Tuning a minibinder against a Gonium pectorale DUF1421 protein

The target is a DUF1421 domain-containing protein from the alga Gonium pectorale, or possibly one domain of it.

Target sequence: MQQQFTGVTEQFTAVKEQLTGNTQQLATMQHQVTAVQEQLTGNTQQLATMQQQVTAVQEQLTCNTQQLTTVLVNLVPYRAASARAHNASAPSDETPLLEVPIELAQGFGQVPANFPKNRAALKSMDIQTLSQLLQDYGIVPGPTVDVCIMQLAHHIALNMPR

Starting minibinder, 92 residues: SAKKQLLKMIEKNVNELIEAMAEGKVTDMRGVEYYLAKIYVQGKLFGLSDEALKALFKKIRALVREAGPDELEKLREELLAEVEKFLNEVMN

Co-folded model of the target and the binder:
Amino acid sequence: MQQQFTGVTEQFTAVKEQLTGNTQQLATMQHQVTAVQEQLTGNTQQLATMQQQVTAVQEQLTCNTQQLTTVLVNLVPYRAASARAHNASAPSDETPLLEVPIELAQGFGQVPANFPKNRAALKSMDIQTLSQLLQDYGIVPGPTVDVCIMQLAHHIALNMPR
Amino acid sequence: SAKKQLLKMIEKNVNELIEAMAEGKVTDMRGVEYYLAKIYVQGKLFGLSDEALKALFKKIRALVREAGPDELEKLREELLAEVEKFLNEVMN
Repeated sequence: MQQQFTGVTEQFTAVKEQLTGNTQQLATMQHQVTAVQEQLTGNTQQLATMQQQVTAVQEQLTCNTQQLTTVLVNLVPYRAASARAHNASAPSDETPLLEVPIELAQGFGQVPANFPKNRAALKSMDIQTLSQLLQDYGIVPGPTVDVCIMQLAHHIALNMPR
Repeated sequence: SAKKQLLKMIEKNVNELIEAMAEGKVTDMRGVEYYLAKIYVQGKLFGLSDEALKALFKKIRALVREAGPDELEKLREELLAEVEKFLNEVMN
């Protein structure tokens, strides 16, 4: 009978010690959960700030692109006029021509791939290449090589001595 | 997103075109082509093909030619819808 009471008392003591240990462990875990929650709050605030910064950069990029587009669109006519003025005074068939950019919306600001380097190159150009160049500039090609040469020369302001 | 950014830029060009038409600053297709050139430059910067932009410009020109002088707000709505539809078709 006393031996049974002693064994039961020892079991109660062991359970109490385990409960104390478990309570301390739960308190530690609660502290850790609170720390994680605080870190998550901080991370969420940092992400919100980063999203605002990305939005600001995107808006600045949009604004800069719109400004650059307006500059490019306004400069192309001056490039074309400058190139035409140079080409109009070309003294020989070997004088390098300045490239005349496209002023139509389609292909705007670009130079056709086969733009003639000089008057000699234009004079020797085949009808297929001439027709493609004229179409790139929005000009309906004429029926012959000679007409297409004159159409292109007129467009790029290249003088064609007799 | 790239699509949303480009849409915003092109919508600005459409709105500026309509305002210029309403103020009498754009009276013919040459004035319209100035705004199409801006759209071309912007579209090329975002990787759109010449073929896609050509198709868009054909639709824009047709809508502008059909609009009467008292139909500018209808034209604005049609152009904005066409641009949004176009970008949805050619971009993710």

The target's site combines a helical stretch, T62 to N74, with a loop, A105 to Q110. The binder's first helix meets the helical stretch, its third meets the loop, and its second spans both. All structures and effects here are computed predictions, unconfirmed by experiment. Every replacement is in the binder, and each variant is compared with the current lead, initially the starting design.

What follows from M to I at position 9 and Y to F at position 40? In the first helix, M9 touches target T62, T65 and Q66. In the second, Y40 lies against the target loop and hydrogen-bonds to Q110.

Result: Computed binding goes up, making this the current lead. F40 loses the hydrogen bond but packs more broadly along the loop, while I9 makes a backbone hydrogen bond to target Q66. The hydroxyl seems dispensable, though either replacement could explain the gain.

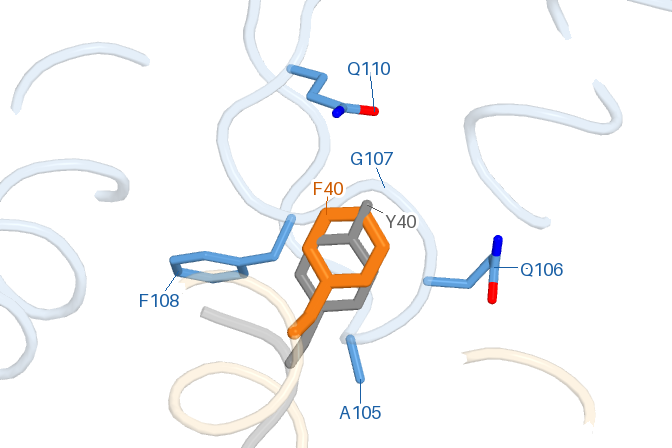
Y to F at position 40, old side chain gray and new orange, with target A105 to F108 and Q110 in blue. These views use one predicted model apiece and draw its polar contacts as dashes; the text counts only contacts that most of the models share.

What about I back to M at position 9, with D to N at position 50? I9 touches target T62 and T65, and the backbone of third-helix D50 bonds to target Q106.

Result: The pair is predicted to be neutral and is dropped. N50 bonds to target Q110 instead, and binder K54 also loses its Q106 bond. These changes may offset each other.

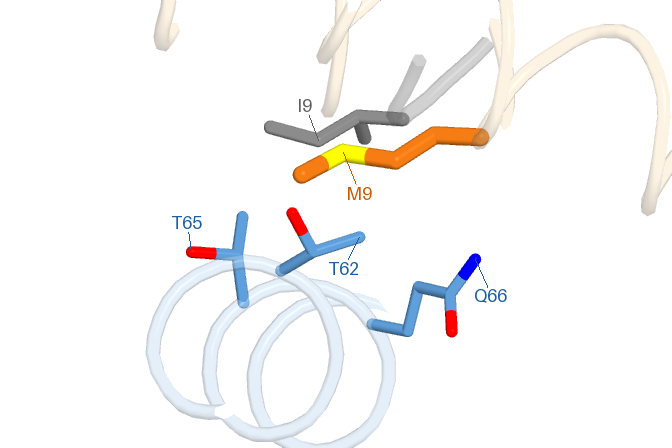
I to M at position 9, beside target T62, T65 and Q66.

How do I to L at position 9 and K to H at position 12 fare? I9 rests on target T62 and T65, and K12 on target Q66.

Result: They are predicted to be beneficial and are kept. Both new residues touch target Q66, and binder Q42 gains a hydrogen bond to target T69, perhaps reflecting better-seated helices.

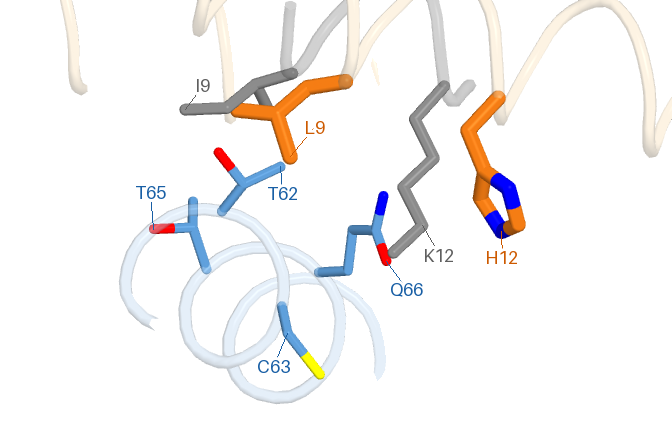
I to L at position 9 and K to H at position 12, with target T62, T65 and Q66.

What does L to M at position 45 do? This second-helix leucine only grazes target T65.

Result: Computed binding goes up, and M45 joins the current lead. It packs against target L68, suggesting that the longer, flexible side chain reaches nonpolar surface that leucine misses.

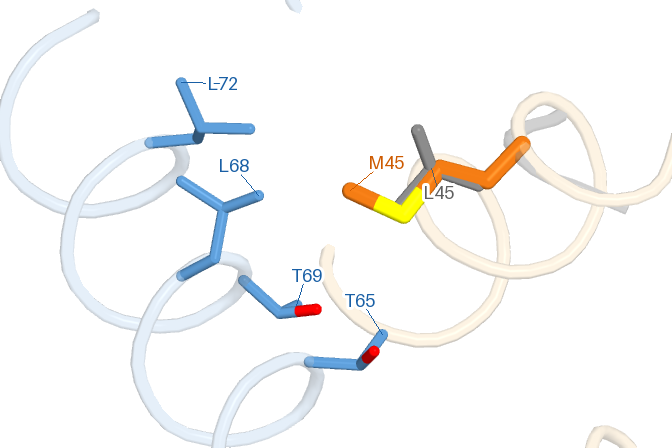
L to M at position 45, near target T65, L68, T69 and L72.

Do Q to V at position 5 and R to K at position 61 matter? Binder Q5 brushes target Q58 and L61, and binder R61 brushes target A105.

Result: The variant is predicted to be neutral and is set aside. V5 settles against those same neighbours, while K61 has no lasting contact. Both positions appear peripheral.

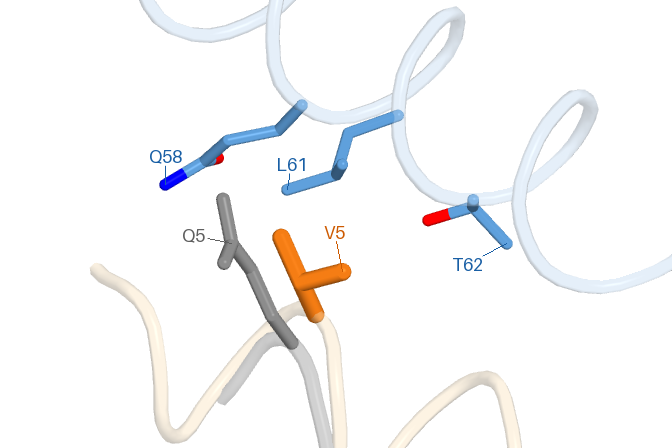
Q to V at position 5, with target Q58, L61 and T62.

What happens with L to M at position 9, L to Q at position 36 and K to P at position 44? L9 touches target T62, T65 and Q66, while L36 and K44 skim target A105 and Q110, respectively.

Result: Computed binding goes down sharply, and the binder cannot be placed reliably. Proline may disrupt the second helix, although its effect is not isolated.

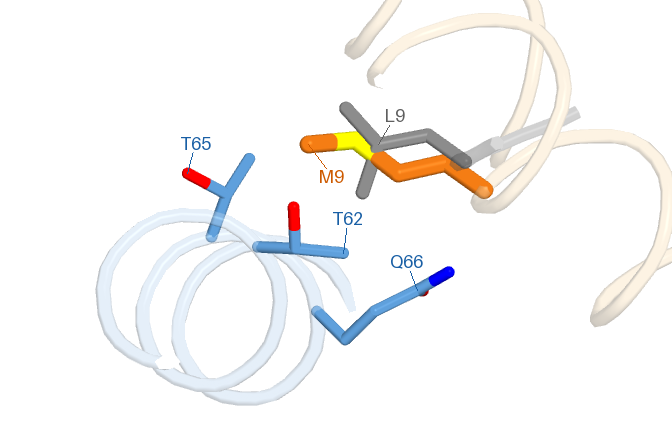
L to M at position 9, beside target T62, T65 and Q66.

What of E to Q at position 33, F to N at position 40 and M to F at position 45? E33 grazes target A105, F40 covers the target loop, and M45 meets target L68.

Result: This is predicted to be strongly deleterious. Q33 reaches target E103 and L104, but N40 retains only A105, and F45 loses L68. Reduced packing plausibly outweighs the gains.

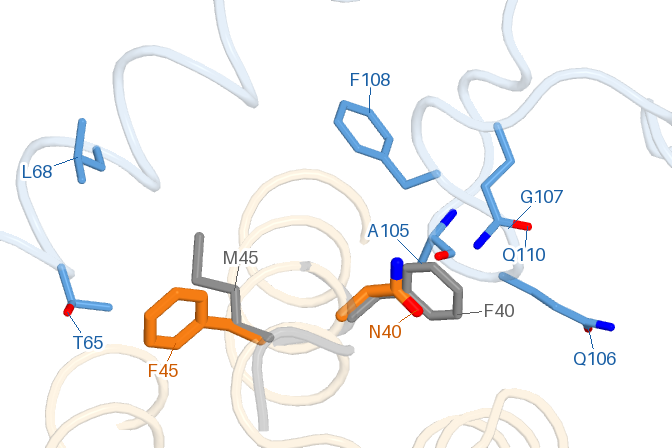
F to N at position 40 and M to F at position 45, with target T65, L68, A105 and F108.

How about A to K at position 22, E to D at position 33 and Q to N at position 42? A22 has no stable target contact, E33 skims target A105, and Q42 hydrogen-bonds to target T69.

Result: Computed binding goes up, and all three carry forward. Their contacts hardly change, though binder M45 now packs against target T65, and binder L9 keeps only T65. The contacts do not explain the gain.

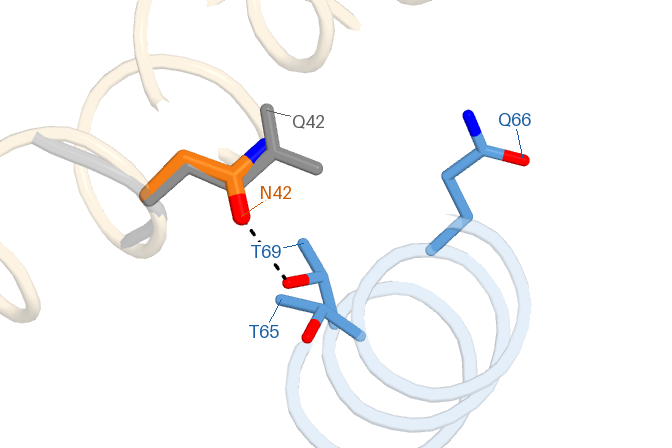
Q to N at position 42, near target T65, Q66 and T69.

What comes of V to M at position 41 and K to I at position 44? V41 sits on target T69, and K44 brushes target Q110.

Result: Computed binding goes down steeply. M41 shifts to target L72, V73 and F108, I44 stays marginal, and binder N42, M45 and D50 lose contacts. Extra bulk at position 41 may displace the helix.

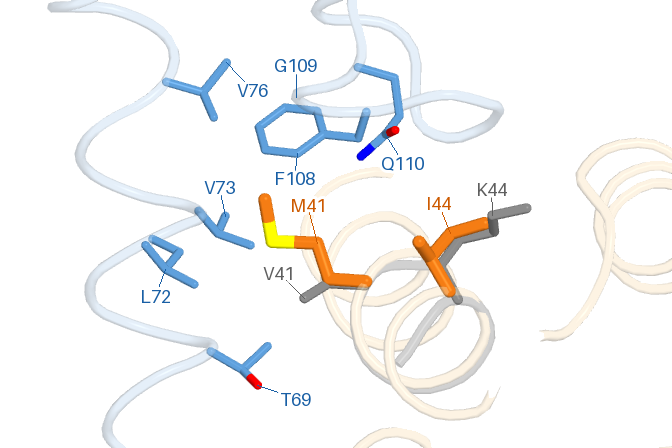
V to M at position 41 and K to I at position 44, with target T69, L72, V73, F108 and Q110.

How do D to I at position 33 and F to W at position 40 compare? D33 grazes target A105, and F40 lies along target Q106, G107, F108 and Q110.

Result: They are predicted to be deleterious. I33 packs against A105 and W40 adds a hydrogen bond to Q110, but binder D50 and K54 lose their backbone bonds to Q106. The larger ring may shift the loop.

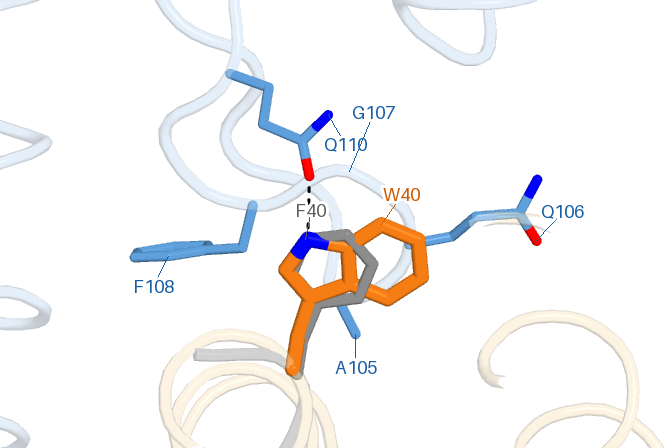
F to W at position 40, against target A105 to F108 and Q110.

What about F to G at position 40 with L to F at position 53? F40 covers the target loop, whose Q106 lightly touches third-helix L53.

Result: Computed binding goes down. Glycine makes no lasting contact, and F53 only skims Q106, so the new ring apparently cannot stand in for the old.

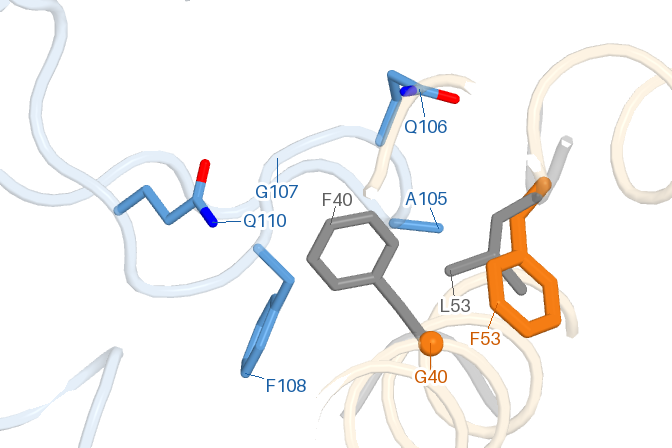
F to G at position 40 and L to F at position 53, with target A105 to F108 and Q110.

What do A to H at position 37 and K to V at position 44 bring? A37 nestles against target V73 and F108, while K44 grazes target Q110.

Result: The pair is predicted to be strongly deleterious, with no dependable bound arrangement. Histidine may crowd a tight space, and valine may weaken the helix.

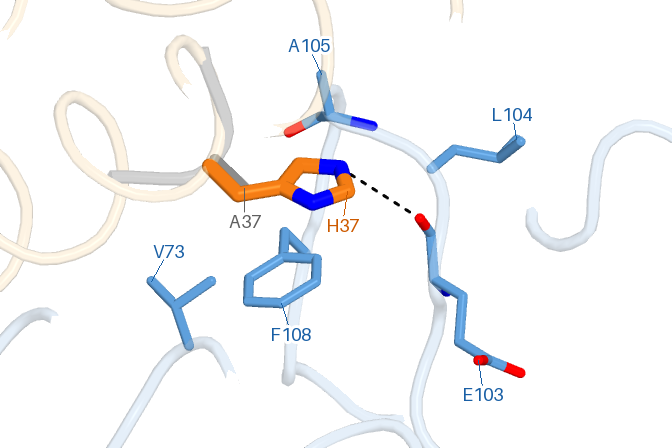
A to H at position 37, near target V73, A105 and F108.

What does L to T at position 9 do alone? L9 rests against target T65.

Result: Computed binding goes down. T9 merely brushes target T62, T65 and Q66, and binder M45 moves from T65 to L68. Threonine is probably too short or too polar here.

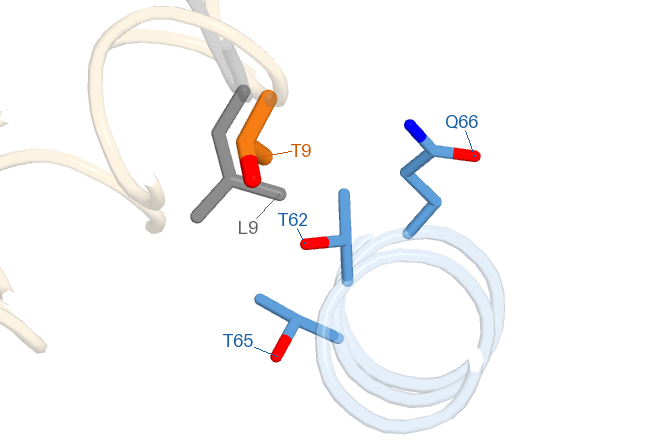
L to T at position 9, beside target T62, T65 and Q66.

How do K to R at position 38 and K to Q at position 54 fare? K38 touches target T69 and hydrogen-bonds to T70, while K54's backbone bonds to target Q106.

Result: They are predicted to be deleterious. R38 lies against target T69 and V73, and Q54 still touches Q106, but both hydrogen bonds disappear, which may account for the decline.

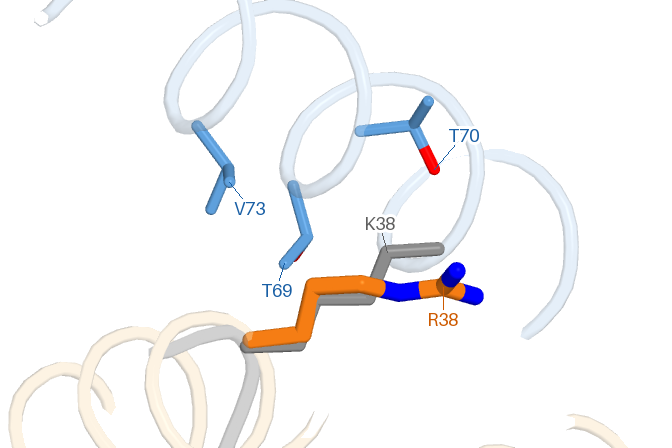
K to R at position 38, with target T69, T70 and V73.

What follows from Y to M at position 34 and F to S at position 40? Y34 touches target V73 and hydrogen-bonds to N74, while F40 covers the target loop.

Result: Computed binding goes down greatly. M34 only grazes V73, S40 bonds to the backbone of target A105, and the backbone bonds to target Q106 vanish. Removing both rings likely loosens both parts of the interface.

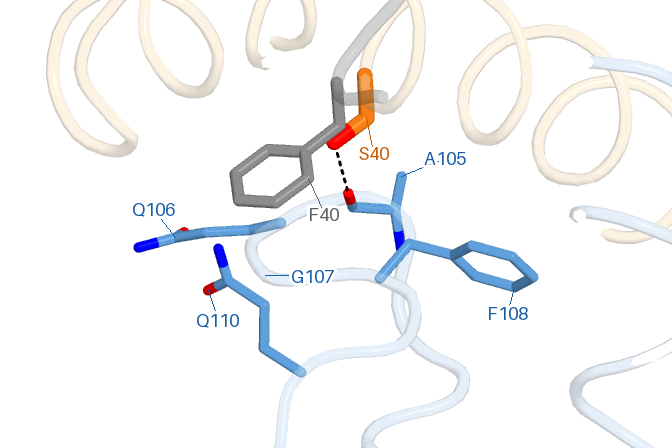
F to S at position 40, against target A105 to F108 and Q110.

What if L to T at position 9 accompanies H to Q at position 12? L9 contacts target T65, and H12 target Q66.

Result: The variant is predicted to be deleterious. Binder T9, Q12, N13 and N42 all hydrogen-bond to Q66, but packing against T65 is lost. The polar contacts seem not to compensate, perhaps because they compete with water.

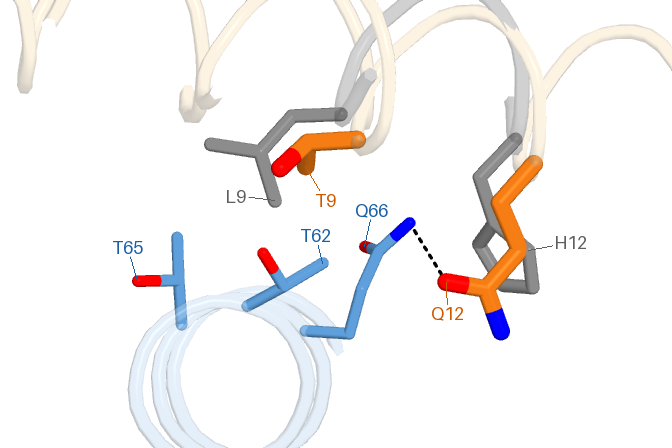
L to T at position 9 and H to Q at position 12, with target T62, T65 and Q66.

The best design carries L9, H12, K22, D33, F40, N42 and M45. Its predicted binding is far better than the start's, and its interface is modelled confidently.

Final sequence: SAKKQLLKLIEHNVNELIEAMKEGKVTDMRGVDYYLAKIFVNGKMFGLSDEALKALFKKIRALVREAGPDELEKLREELLAEVEKFLNEVMN

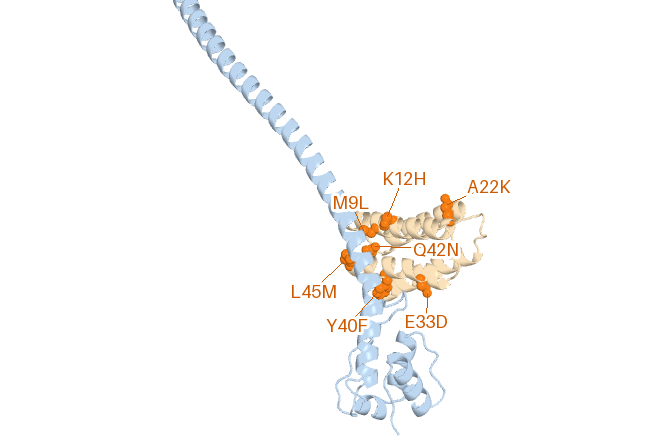
The final complex, target pale blue and binder pale orange, with side chains that differ from the start as orange spheres.

The predictions favor an interface built around the binder's second helix. Against the target loop, they prefer phenylalanine at position 40, supported by binder F57 on A105 and by backbone bonds from binder D50 and K54 to Q106. Along the target helix, single replacements support methionine over leucine at binder position 45 and leucine over threonine at position 9. The favored binder also has small nonpolar A37 and V41, H12 against target Q66, and Y34, K38 and N42 hydrogen-bonding to target N74, T70 and T69, respectively.

On the less certain evidence of combined replacements, the predictions favor keeping the ring at 34 and avoiding bulk at 37 and 41, small residues or tryptophan at 40, and proline, isoleucine or valine at 44. They also tend to disfavor giving up close packing for extra hydrogen bonds.